# Mutating a minibinder against a YCII-related domain

The surface this binder covers is mostly helical and rich in alanine, glycine and proline, with a phenylalanine, a leucine and a few acidic side chains among them. It belongs to a YCII-related domain-containing protein from a Solirubrobacterales bacterium, and the sequence shown may be one domain of that protein.

Target: MTEPVVHHCLFYDYVEDVVDKRAPFRAGHLALARAWKENGRIVMAGALGSPPHGALFIFRVDDPAQVEEFVAADPYVAGEIVTEHRIVPWNVVI

Starting binder, 85 residues: GENFYNFDFAAFLKSPVAKKIRKKAKSKKEAKRELAKQIILNEAPVGMFINGKKFPSREEFLKMSPEEQERVLEKLEEFLKKNPY

The two are predicted to dock like this:
Amino acid sequence: MTEPVVHHCLFYDYVEDVVDKRAPFRAGHLALARAWKENGRIVMAGALGSPPHGALFIFRVDDPAQVEEFVAADPYVAGEIVTEHRIVPWNVVI
Amino acid sequence: GENFYNFDFAAFLKSPVAKKIRKKAKSKKEAKRELAKQIILNEAPVGMFINGKKFPSREEFLKMSPEEQERVLEKLEEFLKKNPY
Repeated sequence: MTEPVVHHCLFYDYVEDVVDKRAPFRAGHLALARAWKENGRIVMAGALGSPPHGALFIFRVDDPAQVEEFVAADPYVAGEIVTEHRIVPWNVVI
Repeated sequence: GENFYNFDFAAFLKSPVAKKIRKKAKSKKEAKRELAKQIILNEAPVGMFINGKKFPSREEFLKMSPEEQERVLEKLEEFLKKNPY
């Protein structure tokens, strides 16, 4: 019997010209995301759109406060690359 | 933890965030201190290398004694002194 695994989606909206503007913050942002993937809290993450206008991160965490911890630590947020974020519970059925 | 990344100091100094800090500062000395704080508190989700020298993560920095925190900030200020903006 498999226990359901709690997931949350984090959506970012990016500033205009994000590809140029993110440059000073991108290495730190990716290092954070990789650390969270390595410890099992992020399942996968990626940019939305071509060119990108946002991002989606799939978290496997019980408490959405952990997603807010990621947001608070993210160089993209402190660097004003992210204009808005949303955390949405994700009820996995398949 | 054990993860580190290479912080691009020159690129950070050109960012709008760094420019806003410099505009608000009352002196070049205040600007350097505020920029150093911005780096360690907001750009160090894991440990950093800055020109080959190791710096702690934000979490590690916050656990340090006030004396050790001051030494970290002073080291960052030395990089700011060497890279005028």

All structures and changes in binding described here are computed, and none has been checked by experiment. Each candidate is made from the working design, the best one so far, and compared with it. Mutations are always in the binder.

## K29E

What does reversing a charge in the binder's third helix do? K29 has no steady contact with the target.

The candidate is a poorer predicted binder. It has no reliable bound pose, and the contacts do not explain why.

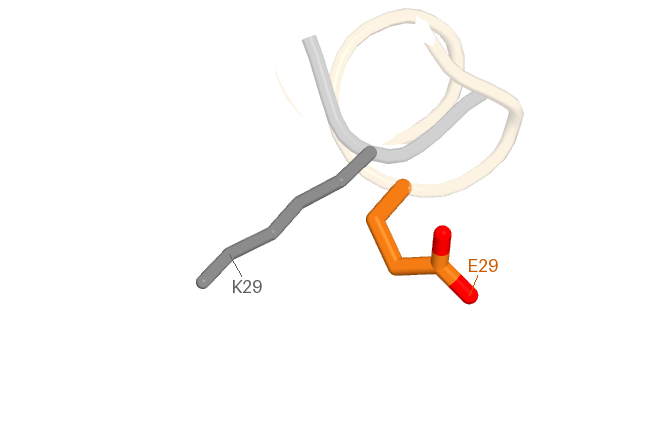
K29E, with no target residue near enough to draw; close-ups show old side chains in gray, new ones in orange and target residues in blue. These views use one predicted model apiece and draw its polar contacts as dashes; some don't hold up in repeat predictions, and the text doesn't count them.

## N6M

How does methionine fare in the first strand, where N6 only grazes target A27?

Predicted affinity is much lower, and the binder cannot be placed with confidence. A long, greasy side chain may suit this position less well than a polar one.

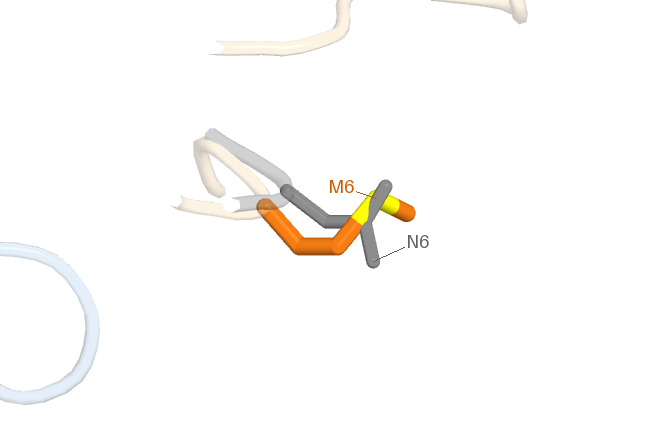
N6M laid onto the earlier pose, with no target residue near enough to draw.

## E43K

What happens when loop residue E43, which rests against target F25, turns positive?

The modelled interaction gets much weaker, and the pose becomes uncertain. Lysine's extra length or its charge may fit poorly beside the aromatic ring.

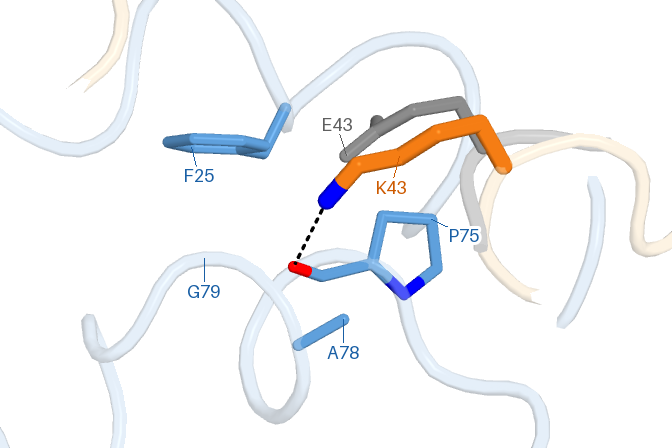
E43K with target F25, P75, A78 and G79.

## K23R, I40V and N42T

What do three conservative mutations do together? K23 in the second helix and I40 in the third make no lasting target contact, while N42, also in the third, lies against target A78.

This candidate is expected to be a far weaker binder. No dependable pose emerges, and the loss cannot be assigned to any one mutation.

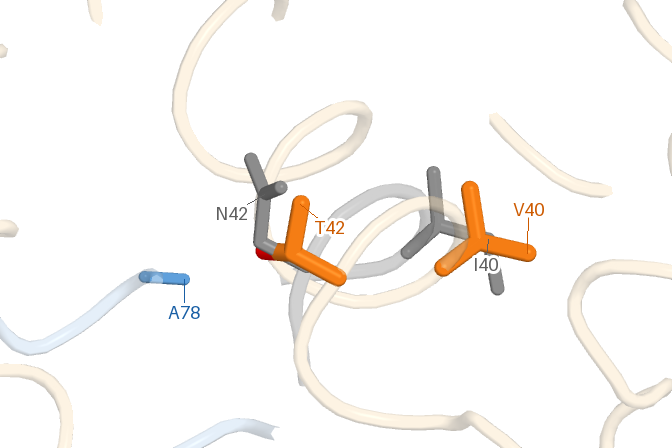
N42T and I40V with target A78.

## N3L, Y5V and A11M

How do three aliphatic replacements near the N-terminus fare? Loop residue N3 brushes target A35 and E38, strand residue Y5 covers target A27, G28 and A31, and A11 in the first helix meets target P24.

The candidate is predicted to bind much worse and has no settled pose. Losing the tyrosine ring is a plausible cause, but the mutations are not separated here.

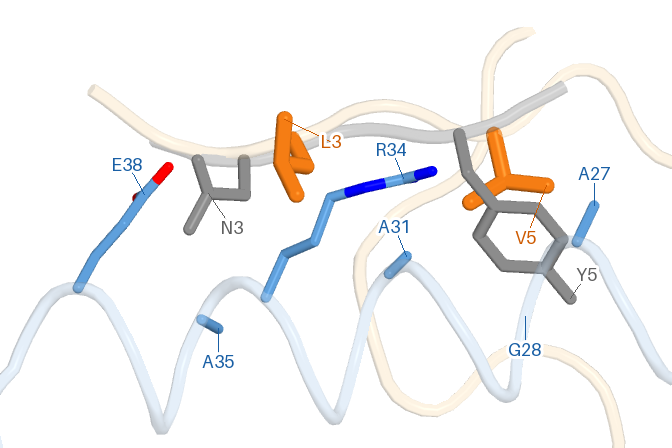
Y5V and N3L laid onto the earlier pose, with target A27, G28, A31, R34, A35 and E38.

## Y5N

What if Y5 alone changes, putting a small amide over target A27, G28 and A31?

Predicted affinity is far lower, with no trustworthy pose. Glycine and alanines leave a flat patch on the target helix, which a broad ring can probably cover better than asparagine or valine.

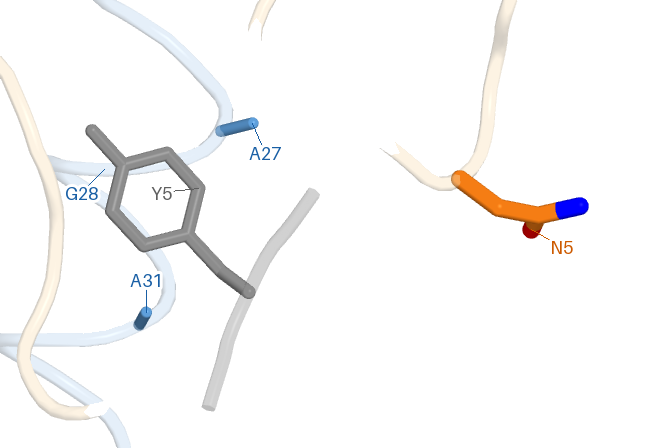
Y5N laid onto the earlier pose, with target A27, G28 and A31.

## N3K

How does lysine do in place of N3, which lightly touches target A35 and E38?

The result is a much poorer predicted binder whose placement is unclear. Pairing with the target glutamate might have seemed possible, and the slight original contacts do not account for the loss.

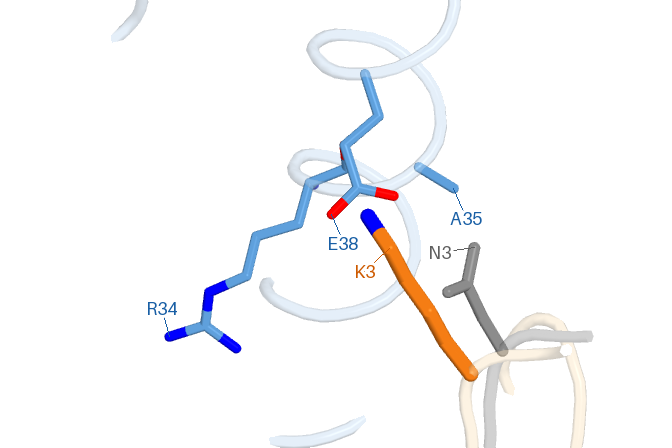
N3K laid onto the earlier pose, with target R34, A35 and E38.

## E43A

What comes of trimming E43, the neighbor of target F25, to alanine?

The modelled interaction gets far weaker and loses its defined pose. Removing the charge this way also removes most of the side chain, which probably supplies useful packing.

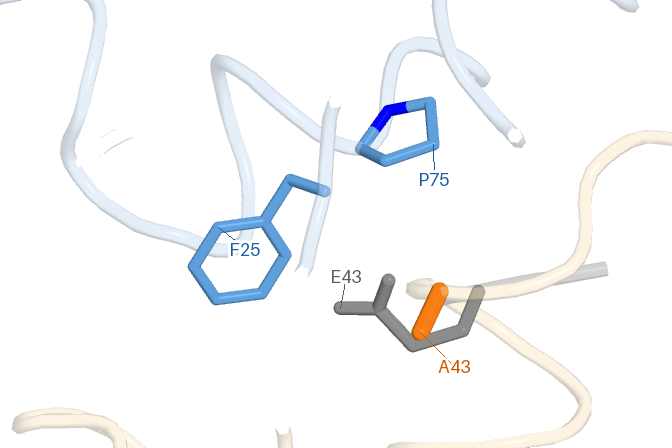
E43A with target F25 and P75.

## V17A, Q38E and P45K

What follows from changing three separate contact points? V17 in the second helix sits against target G79 and E80, Q38 in the third skims target A78, and loop residue P45 nestles among target L32, A73 and P75.

The candidate is expected to bind much more weakly, and no convincing pose is found. Lost nonpolar packing or either new charge could be responsible.

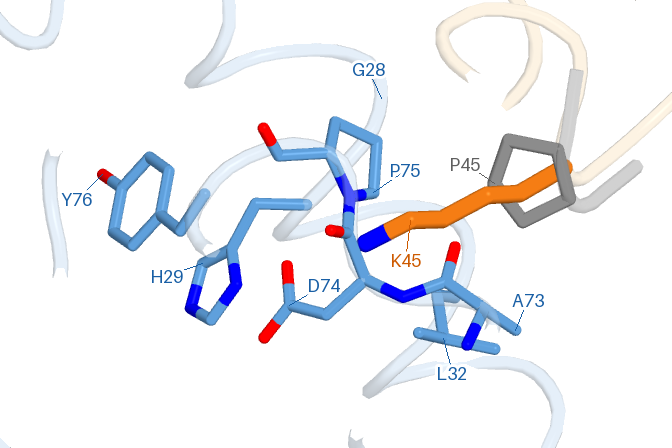
P45K laid onto the earlier pose, with target G28, H29, L32, A73, D74, P75 and Y76.

## Q38F

What does an aromatic ring do in place of binder Q38, which only just reaches target A78?

This is a much better predicted binder, and it becomes the working design. F38 presses against A78, likely because a large nonpolar face can cover the alanine's methyl group where glutamine hardly does.

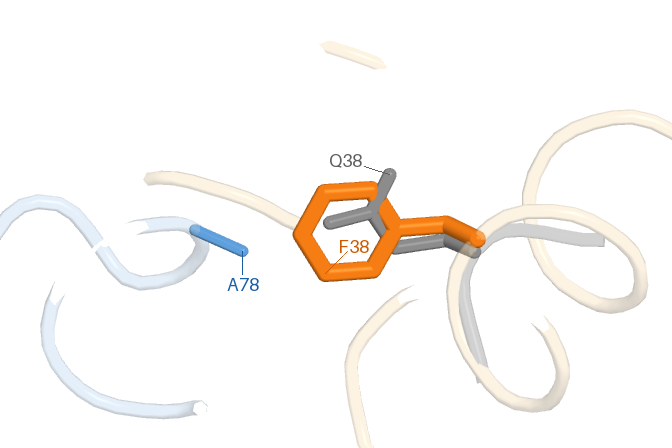
Q38F with target A78.

## E43G

How does glycine fare at position 43? In the working design, E43 contacts both target F25 and P75.

Predicted affinity is much lower, and the pose is no longer reliable. As with alanine, packing is presumably lost, and glycine may also loosen the loop.

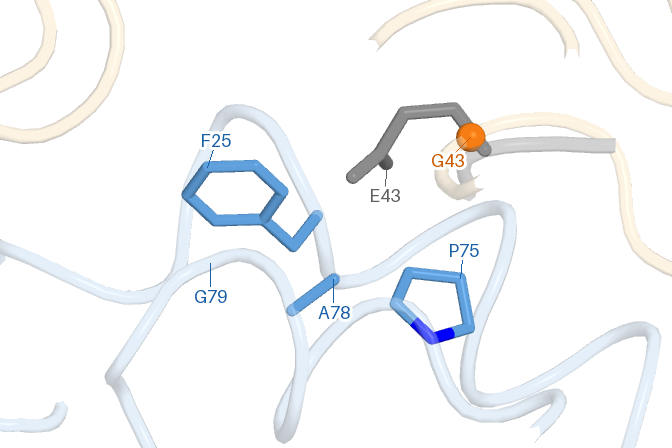
E43G with target F25, P75, A78 and G79.

## F38L

What happens when binder F38, lying on target A78, becomes leucine?

The candidate is predicted to bind far worse, with no clear pose. Being nonpolar is apparently not enough, and the ring's reach or flat shape probably matters.

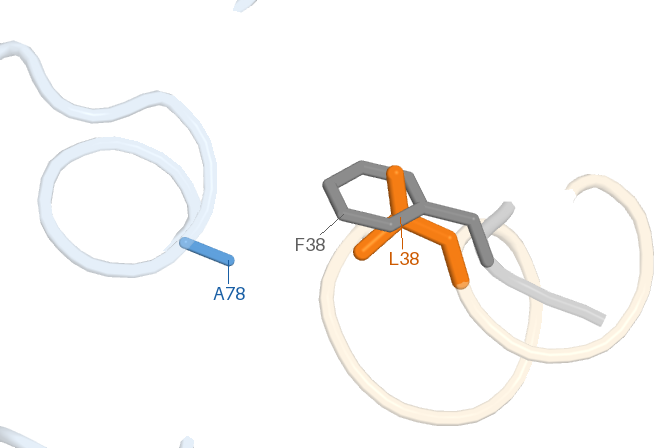
F38L with target A78.

## E43Q

What is the effect of turning E43, against target F25 and P75, into its amide?

The modelled interaction gets much stronger, so E43Q joins Q38F in the working design. Q43 touches the same target residues. It likely keeps glutamate's packing while avoiding the cost of burying a charge beside nonpolar rings. That would also explain why charged lysine and the short alanine and glycine do poorly.

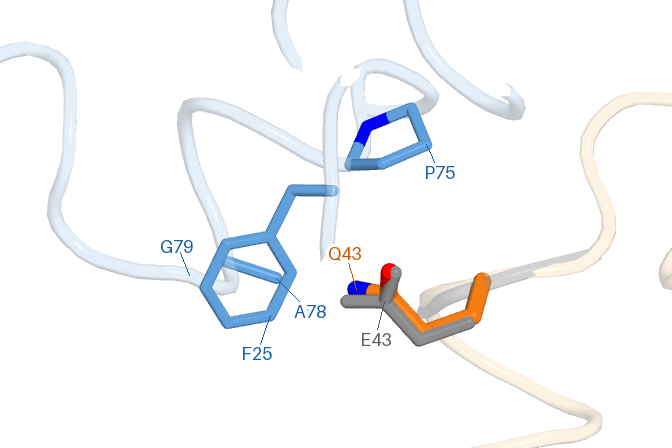
E43Q with target F25, P75, A78 and G79.

## F4Y, A11L and N42T

How do these three mutations fare together? Strand residue F4 has no persistent target contact, A11 meets target P24, and N42 lies against target A78.

Predicted affinity is higher, and all three are carried forward. Y4 stays clear of the target and T42 keeps the A78 contact. L11 reaches target A23 as well as P24, and binder S15 now also touches P24. Wider coverage there may explain the gain, though no mutation is isolated. A11M and N42T each appeared in earlier sets that lost ground, so side-chain shape and the surrounding sequence may both matter.

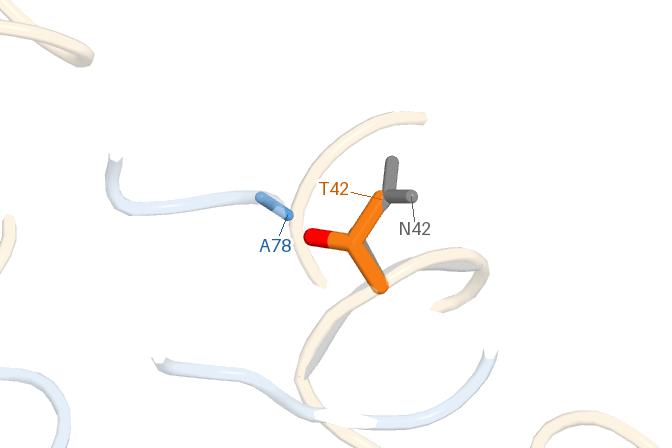
N42T with target A78.

## N6L, F12A and V17R

What happens with two mutations around target F25 and one in the strand? F12 in the first helix contacts F25, V17 touches target F25, G79 and E80, and N6 grazes target A27.

The candidate is expected to be a much weaker binder and cannot be confidently placed. Removing a ring and adding a bulky charge may spoil the packing around F25. N6L could also contribute, given the result with N6M.

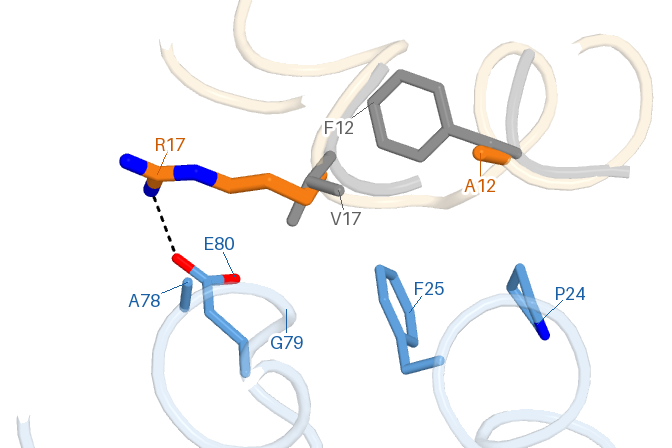
V17R and F12A with target P24, F25, A78, G79 and E80.

## K23R, K28P and I40V

What do mutations away from the interface do? K23 in the second helix, and K28 and I40 in the third, have no regular contact with the target.

Predicted affinity is about the same, and the working design stays as it is. The new residues make no steady contacts either. K23R and I40V seem tolerated here, although they belonged to a set that fared badly in the starting design.

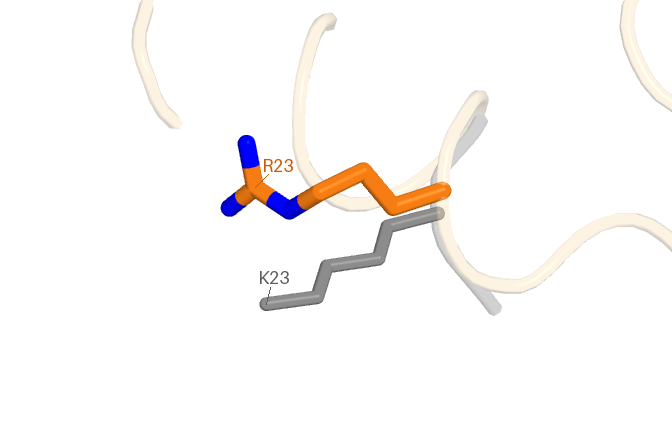
K23R, with no target residue near enough to draw.

## E2S, N6E and K53E

How does rearranging charges affect the design? Loop residue E2 and K53 in the third strand lack steady target contacts, and N6 brushes target A27.

The modelled interaction is essentially unchanged, so these mutations are not kept. E6 still only brushes A27, and the others stay off the target. Position 6 appears to accept another polar residue, at least in this combination.

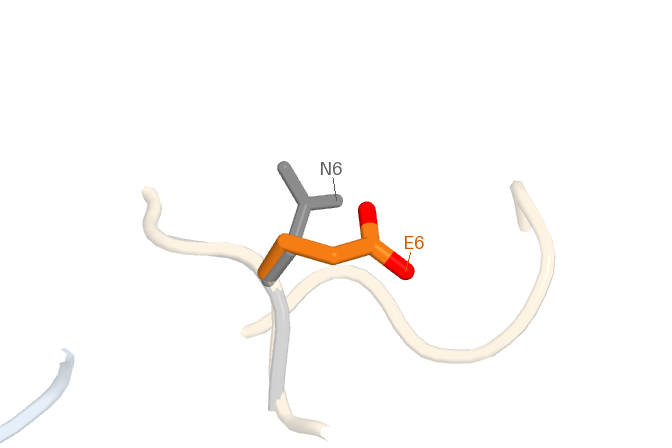
N6E, with no target residue near enough to draw.

## T42I

What if T42, against target A78, becomes the larger, nonpolar isoleucine?

The candidate is a far poorer predicted binder. I42 still contacts A78, so the contacts alone do not explain the drop. The site may favor a compact polar residue such as threonine or asparagine.

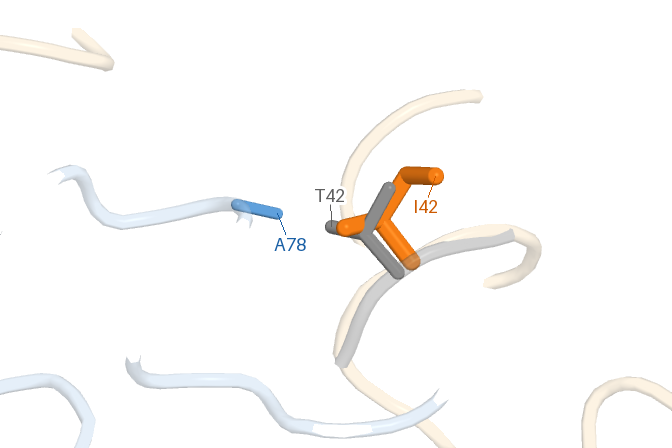
T42I with target A78.

## The resulting design

The best design carries F4Y, A11L, Q38F, N42T and E43Q. It is predicted to bind much better than the starting design, with a confidently modelled interface.

Final binder: GENYYNFDFALFLKSPVAKKIRKKAKSKKEAKRELAKFIILTQAPVGMFINGKKFPSREEFLKMSPEEQERVLEKLEEFLKKNPY

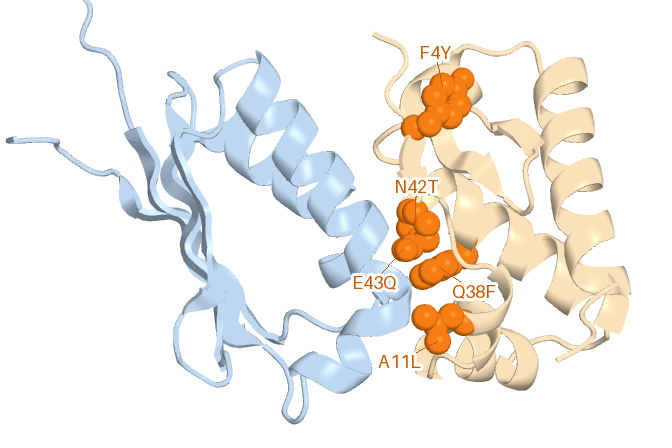
The whole final complex, with the target in pale blue, the binder in pale orange and side chains that differ from the start as orange spheres.

## What this target wants from a binder

The predictions favor broad rings over the target's small residues: binder Y5 across A27, G28 and A31, and binder F38 on A78. Beside target F25 and P75, they favor neutral, fairly long glutamine at binder position 43. Position 42, also on target A78, seems to suit a small polar side chain.

Nonpolar contacts complete the modelled interface, with binder L11 on target A23 and P24, F12 and V17 around target F25, and P45 against target L32 and P75. These positions change only in combinations, so their individual needs are less certain. Binder S15 touches target P24 and F25, and binder K20 forms a salt bridge with target E80, but neither is tested.

The predictions argue against losing the ring at binder position 5 or 38, a charged or very short residue at 43, isoleucine at 42, methionine at 6 and lysine at 3. Even a mutation with no steady target contact, such as K29E, can lower predicted affinity.